The target is an unannotated protein from an Actinomycetes bacterium, possibly a single domain of it.

Target sequence: MEPLRWALMEASSLNIHQVSFTSSLANTAIDAAERELHVRYGPFAELPGLEASTFEPPTGVFLVATNSLGVVGGVGVRGITPHIGEVKRLWVHDEARRQGVASSLMSAVEEASCDLGFSMLVLETGPLQPEAVSLYHSLGFDQVDELPVSVSTHHEAIRFTKQIRA

Starting nanobody (VHH), numbered sequentially along the chain: QVQLQESGGGLVQAGGSLRLSCAASGNISNIVGMGWYRQAPGKERELVAGIKRSGITYYADSVKGRFTISRDNAKNTVYLQMNSLKPEDTAVYYCAVLIDYGDVDLSLKLYWGQGTQVTVSS

The two are predicted to dock like this:
Amino acid sequence: MEPLRWALMEASSLNIHQVSFTSSLANTAIDAAERELHVRYGPFAELPGLEASTFEPPTGVFLVATNSLGVVGGVGVRGITPHIGEVKRLWVHDEARRQGVASSLMSAVEEASCDLGFSMLVLETGPLQPEAVSLYHSLGFDQVDELPVSVSTHHEAIRFTKQIRA
Amino acid sequence: QVQLQESGGGLVQAGGSLRLSCAASGNISNIVGMGWYRQAPGKERELVAGIKRSGITYYADSVKGRFTISRDNAKNTVYLQMNSLKPEDTAVYYCAVLIDYGDVDLSLKLYWGQGTQVTVSS
């Protein structure tokens, strides 16, 4: 175990990979995120079920971030309409937090979303996530009362949109 | 708003069977896991059985082989079939439902039922 070495080497040599949602690299990221959920909610917790095809071109994309010590995060986008993508599954490893990993992943998924033909990104976050709210605001997302398309039935979600390159 | 309706508890002799049900309703389109916990008097609440959206199950060691969890996704209902009941199984049983708010980040909310009493007499 190398907690001090990990802390001193954070964010250097960060790499972001576009991967199949079913690839070994994506599975590694998913397993790590699920282990964190198991700590928080118990062993029957899992990431919300989404079909792998929703994160594959031409209707979506999945990204994984790595550094010299391994997988440190992930994020995906899925098409809700031909021009609107929903950002899903943003996760950053606990020991890699506050090092720009989330910002890097969000910038990469925005670029990939433009390449897929989206002109707007949407997302929802839980009402008790103040750090997440601050992050999306800093990344140029605008909080809105309603999304322009229905993506869920959650009354208490905090909703964001961002216009991206046309 | 989420509502959980539990049923199926009661009094049963040792060796008997009961089947618990918990139906979820309201804002529930993204249930990712369901389970049963129990709490005996003077004891901590403990996980008994759980089932993921994928269908993968978990059981506490004390109930393996005797209890079976299942779900009906069309009805958003979870069941606990309890066979070969022992006095040690006496507790209030709570349904638990884990819901995804459609979050971009791993933000989930756990909802609890009001509990149903199971009493196993010797």

The structures and binding effects described here come from a prediction model, so they are plausible estimates and not measurements.

The first round makes Gly35→Val/Gly102→Asp in the nanobody, and predicted affinity falls sharply. In the starting design, Gly35 of CDR1 lies just within reach of target Phe44, while Gly102 of CDR3 hydrogen-bonds through its backbone to target Lys88. The variant has no reliable bound structure, so its contacts are unknown. Glycine fits tight spaces and allows unusual backbone angles, and either substitution could forfeit these advantages. The starting design remains the current lead.

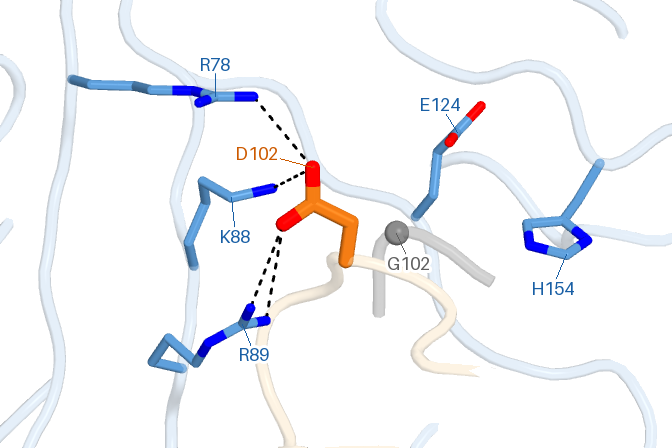
Gly102→Asp is shown near target Lys88, Arg89 and Glu124, with the old side chain gray, the new one orange and the target's residues blue. The close-ups each come from a single predicted structure, whose polar contacts are dashed; the text counts only contacts that most of the models share.

Round two tests Gly102→Ser/Asp105→Phe, both in CDR3, and the predicted effect is strongly negative. Asp105 in the current lead hydrogen-bonds to target Thr125 and Tyr136, and a phenyl ring cannot replace a carboxylate as a partner for their hydroxyl groups. That is a plausible cost, but Gly102 is lost at the same time, and the modelled complex is too uncertain to separate the two effects.

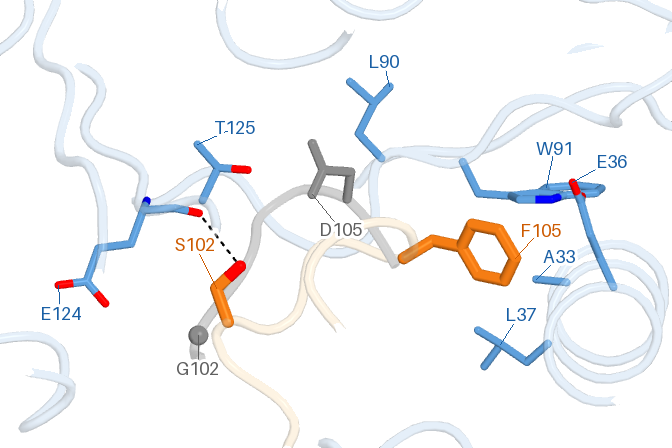
Gly102→Ser/Asp105→Phe is drawn with target residues including Leu90, Trp91, Glu124 and Thr125.

With Tyr101→His/Gly102→Asn in round three, computed binding goes down steeply. The original Tyr101 rests against target His154 and also forms a backbone hydrogen bond to it, whereas the variant cannot be placed with confidence. Three different replacements of Gly102 have now accompanied large losses. This suggests that CDR3 needs glycine beside target Lys88, although none of these rounds changes it alone.

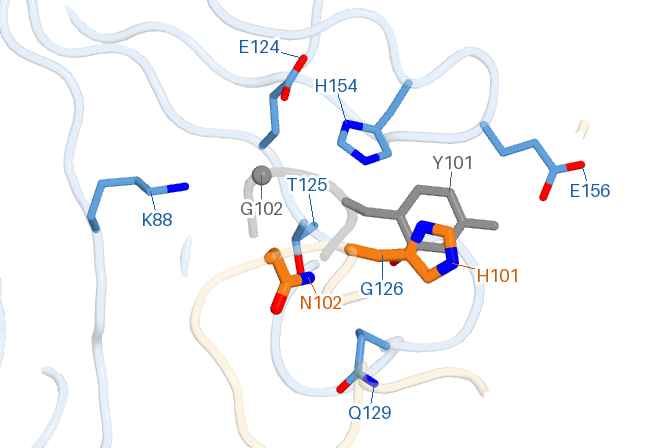
Tyr101→His/Gly102→Asn is overlaid on the current lead's pose, near target Lys88, Glu124 and His154.

Round four makes the single substitution Leu106→Val, which ranks lower than the current lead. This CDR3 leucine lies against target Leu47 and Trp91. Valine is also hydrophobic, but it is shorter and branches closer to the backbone, so it may fail to reach the same surface. No dependable structure of the variant is available to confirm this.

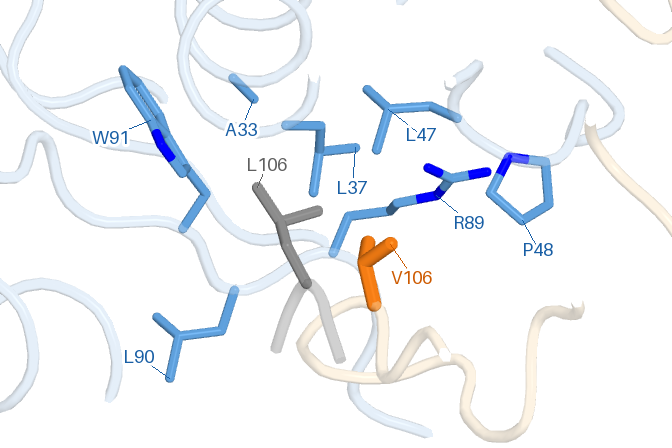
Leu106→Val appears among target Leu37, Leu47, Leu90 and Trp91.

In round five the same position takes Leu106→Ala, and predicted affinity falls. Alanine offers only a methyl group to target Leu47 and Trp91, and the binding geometry is again unresolved. Taken together, the two substitutions suggest that nonpolar character is insufficient here without the reach of leucine.

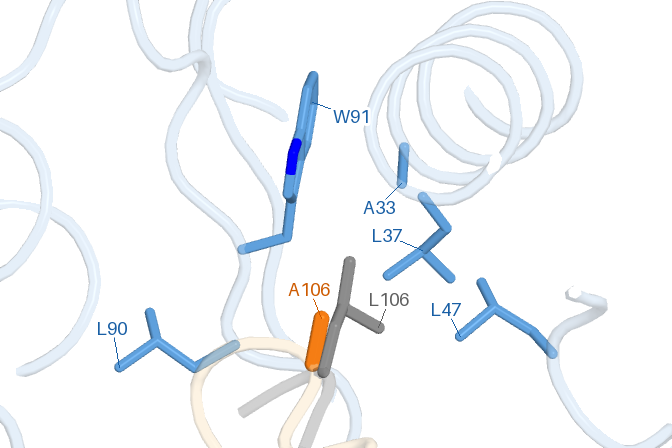
Leu106→Ala is shown with target Ala33, Leu37, Leu47 and Trp91.

Round six introduces Val104→Trp, with a negative predicted effect. Val104 of CDR3 nestles among target Val87, Lys88, Leu123 and Tyr136, and its backbone hydrogen-bonds to the backbones of target Arg89, Leu90 and Glu124. An indole ring is probably too large for so enclosed a site and could pull those bonds apart, though the variant yields no trustworthy pose to inspect.

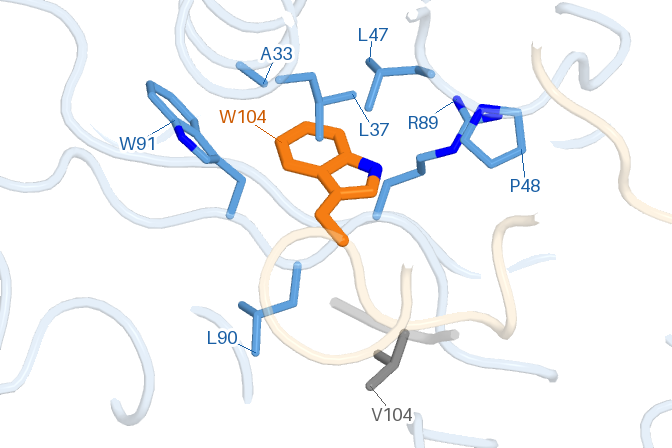
Val104→Trp is superimposed on the current lead's pose, with target Leu47, Arg89, Leu90 and Trp91 displayed.

Asn27→Arg/Gly35→Arg, the CDR1 pair of round seven, ranks far lower. Before the change, Asn27 only brushes target His155, as Gly35 does target Phe44. Where the arginines would sit is uncertain. Since Gly35 was also replaced in the first round, one possibility is that this position has little room for a side chain despite its slight contact. The starting design is still the current lead.

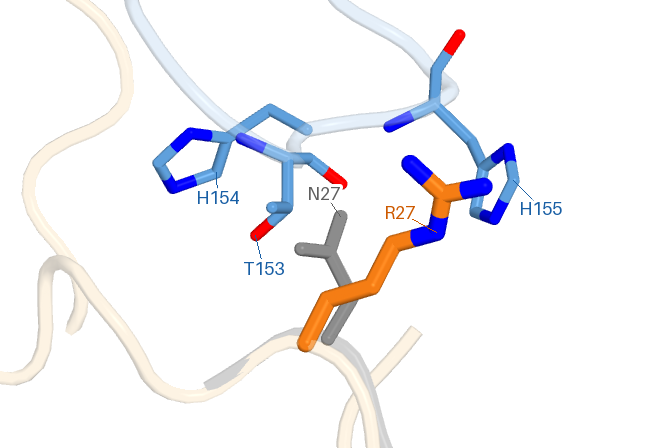
Asn27→Arg is laid onto the current lead's pose beside target Thr153, His154 and His155.

Round eight combines Arg53→Ser/Asp105→Glu, and computed binding goes up. In CDR2, Ser53 keeps the backbone hydrogen bond that arginine made to target Glu46 and adds one through its hydroxyl. In CDR3, Glu105 preserves the bonds to target Thr125 and Tyr136, and its longer side chain also leans on the tyrosine. Elsewhere, binder Leu98 gains contact with target Phe44. Both substitutions add to existing interactions, so either could be responsible. Both are carried forward in the new lead.

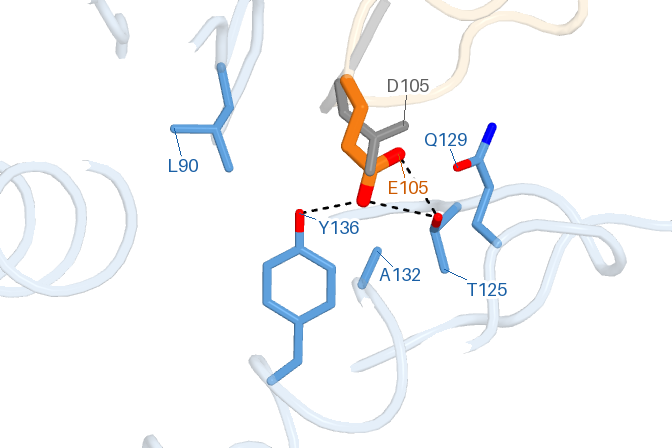
Asp105→Glu is drawn with target Thr125, Gln129, Ala132 and Tyr136.

Asp100→Gln/Asp103→Ser in round nine leaves predicted affinity essentially unchanged. Gln100 retains the aspartate's contact with target Pro48 and also reaches target Thr153. Position 103 gives up its contact with target Thr125 and its bond to the Gly126 backbone, and instead touches target Lys88 and bonds to the backbones of Arg89 and Glu124. Neighbouring CDR3 contacts shift too: binder Ser107 picks up target Gly126, while binder Gly102 and Val104 lose target Lys88. Gains and losses appear to cancel, and the pair is not kept.

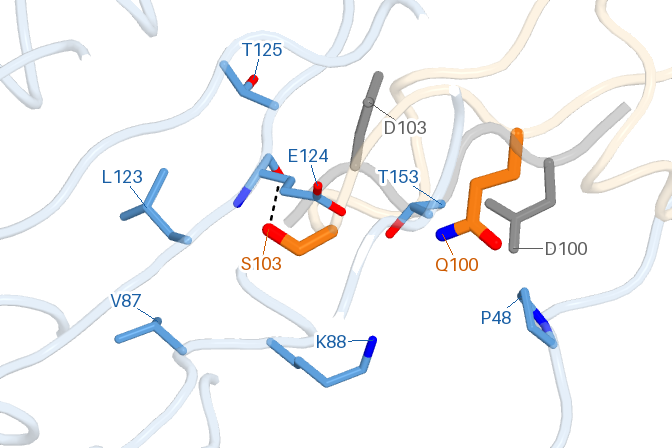
Asp100→Gln/Asp103→Ser is shown with target Pro48, Lys88, Glu124, Thr125 and Thr153.

Round ten places Gly33→Pro in CDR1, and the design ranks lower. The glycine scarcely meets target Phe44, whereas proline presses against both Phe44 and Glu46. CDR3 also gains some contacts, but binder Gly102 loses its bond to target Lys88, binder Asp103 its bond to target Gly126, and binder Val104 its contact with target Val87. Added local packing may thus come at the price of disturbing another loop. Gly33 stays.

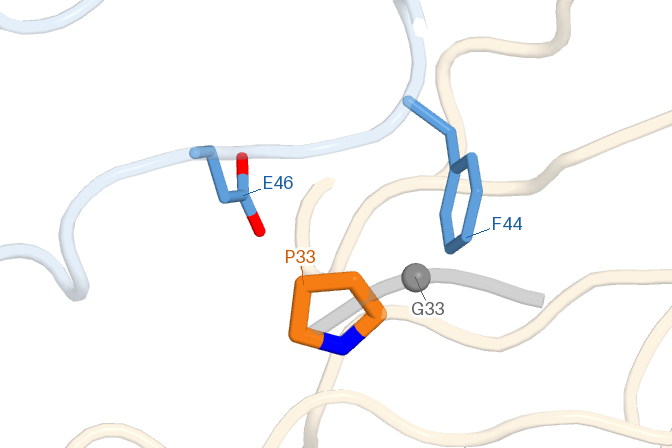
Gly33→Pro appears beside target Phe44 and Glu46.

For Ser53→Glu/Ser54→Lys in round eleven, the predicted effect is negative. Both CDR2 serines hydrogen-bond to target Glu46 through backbone and side chain. Glu53 instead brings a negative charge close to that carboxylate, and Lys54, although oppositely charged, hardly reaches it. New CDR1 contacts from Asn27 and Val32 evidently do not compensate. Small hydrogen-bond donors seem to suit this site, and the serines are retained.

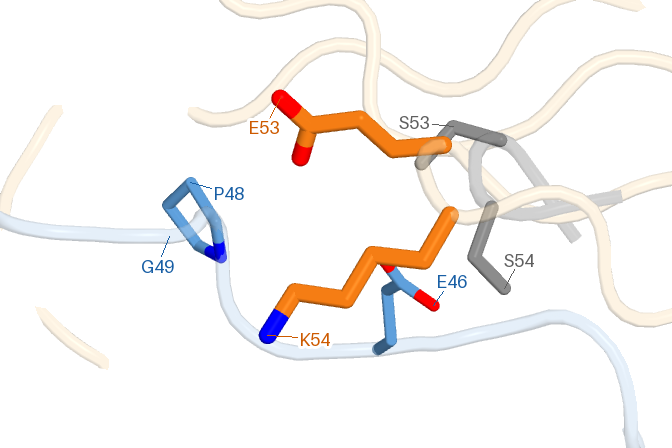
Ser53→Glu/Ser54→Lys is drawn near target Glu46, Pro48 and Gly49.

Round twelve tries Gly35→Leu/Ile51→Tyr, and computed binding goes down by a wide margin. Gly35 and the CDR2 residue Ile51 each graze target Phe44 in the current lead. Enlarging both could crowd that ring or the nanobody's own interior, but no convincing complex emerges to show which. Valine, arginine and leucine at position 35 have all accompanied large losses, always alongside a second substitution.

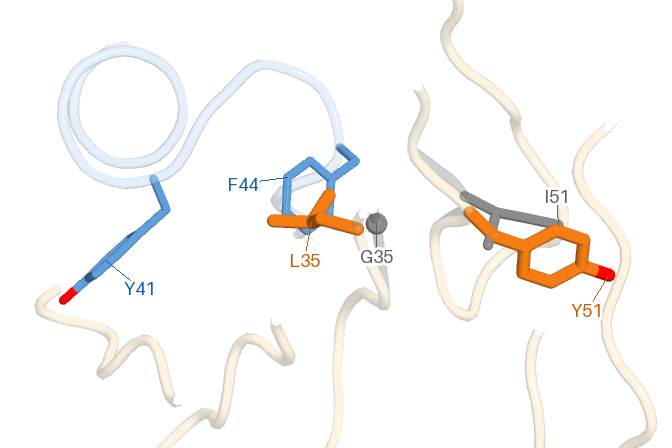
Gly35→Leu/Ile51→Tyr is overlaid on the current lead's pose next to target Tyr41 and Phe44.

In round thirteen the substitution is Leu110→Arg, and predicted affinity rises sharply. Both the old and the new CDR3 side chain lie against target Tyr41, and binder Leu108 actually loses its contact with target Leu37, so the contacts do not explain the gain. Arginine can lie along an aromatic ring while keeping its charged tip in water, which might suit this position better than leucine. Arg110 becomes part of the current lead.

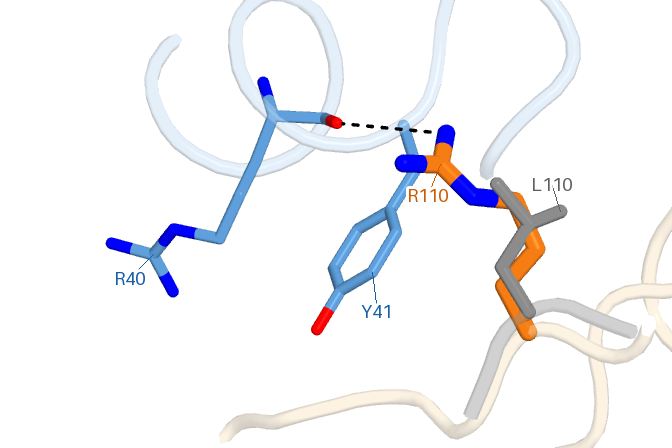
Leu110→Arg is shown with target Arg40 and Tyr41.

Round fourteen adds Ser107→Asp/Lys109→Tyr in CDR3, and the predicted effect is positive. Ser107 has only a glancing contact with target Gln129 in the current lead, whereas Asp107 forms a salt bridge with target Arg40 and both touches and hydrogen-bonds to target Tyr41. Lys109 has no consistent partner, but Tyr109 settles against target His154. Binder Leu108 regains target Leu37, while binder Glu105 loses its packing against target Tyr136. Each new residue finds a chemically suitable partner, so the credit cannot be assigned to one. Both are carried forward.

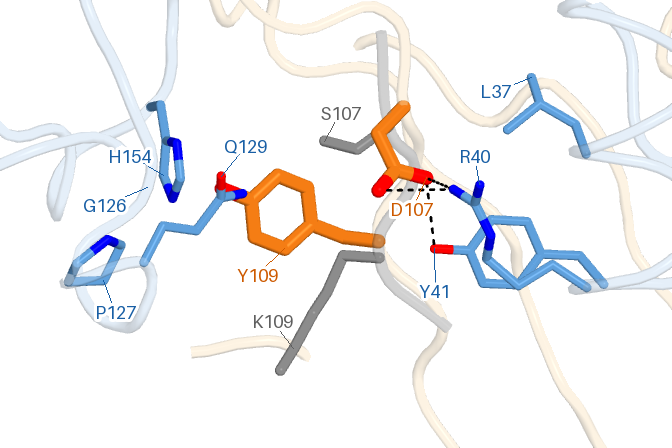
Ser107→Asp/Lys109→Tyr is drawn with target Arg40, Tyr41, Gln129 and His154.

With Ile51→Pro/Ser53→Gly in round fifteen, the design ranks far lower. Pro51 makes fuller contact with target Phe44 than isoleucine does, but Gly53 can bond to target Glu46 only through its backbone, where serine uses its hydroxyl. Between them, binder Lys52 loses its contacts with both target residues. A rigid proline and a flexible glycine may together reshape CDR2, and neither is adopted.

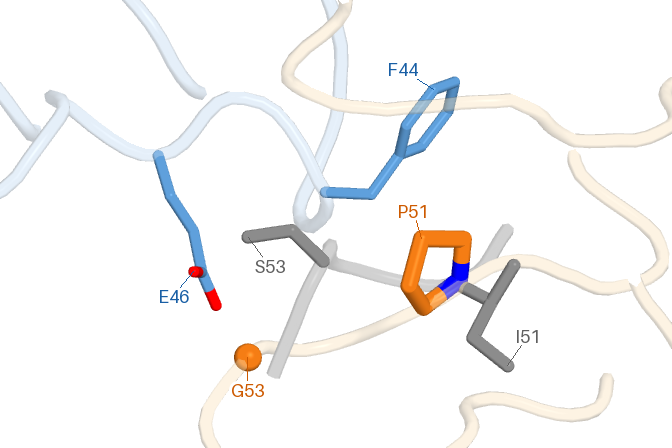
Ile51→Pro/Ser53→Gly appears next to target Phe44 and Glu46.

Round sixteen makes Asn27→Gln/Tyr101→Asp, and predicted affinity falls. In the current lead Asn27 hydrogen-bonds to the backbone of target Thr153, while the longer Gln27 merely skims target His155 and Glu156. Asp101 still touches target His154, as tyrosine does, but binder Asp103 and Tyr109 lose their hold on that histidine, and binder Ser29 loses its bond to target Thr153. Although binder Val104 recovers contact with target Lys88, one or both substitutions seem to loosen the network around the His154 loop. The pair is not kept.

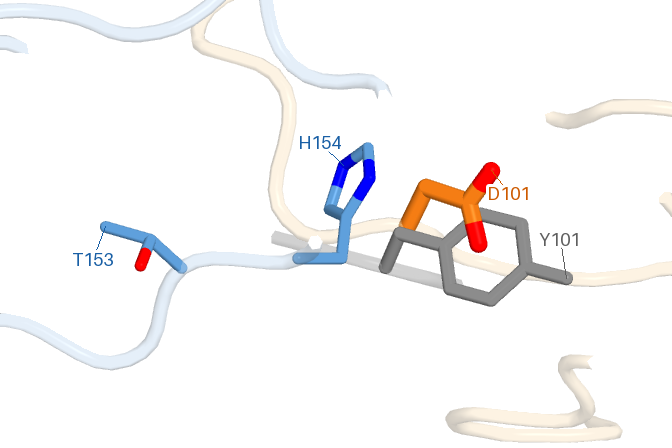
Tyr101→Asp is shown beside target Thr153 and His154.

The best design overall is the lead from round fourteen, which carries Arg53→Ser/Asp105→Glu/Ser107→Asp/Lys109→Tyr/Leu110→Arg. It ranks far higher than the starting nanobody, and its interface is modelled with confidence.

Final sequence: QVQLQESGGGLVQAGGSLRLSCAASGNISNIVGMGWYRQAPGKERELVAGIKSSGITYYADSVKGRFTISRDNAKNTVYLQMNSLKPEDTAVYYCAVLIDYGDVELDLYRYWGQGTQVTVSS

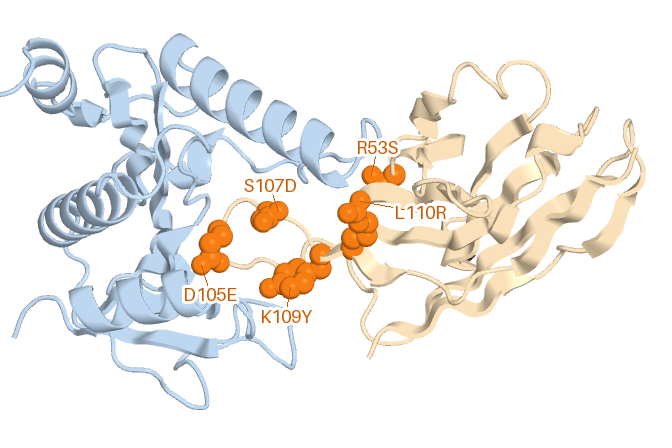
The whole final complex is shown with the target pale blue, the binder pale orange and the side chains that differ from the start as orange spheres.

Against this target, the predictions favor an interface carried mainly by CDR3. Its centre is a glycine at 102, a compact valine at 104 whose backbone pairs with the target's, and a full-length leucine at 106 against target Leu47 and Trp91. Around these, the best design has a carboxylate at 105 for target Thr125 and Tyr136, another at 107 for target Arg40 and Tyr41, and aromatic rings at 101 and 109 for target His154. Binder Leu98, Leu108 and Arg110 gather around target Tyr41, and the arginine gives the only predicted gain traceable to a single substitution.

Outside CDR3, the predictions favor small polar side chains, with Ser53 facing target Glu46, and Asn27 and Ser29 facing target Thr153. The binder's Tyr37, Leu47, Lys52 and Tyr58 cover the target's Pro43 and Phe44. Single substitutions argue against shortening Leu106, putting a bulky ring at 104 or placing proline at 33. Paired substitutions argue, less directly, against replacing Gly35, Ile51 or Gly102, and against bringing a negative charge close to target Glu46.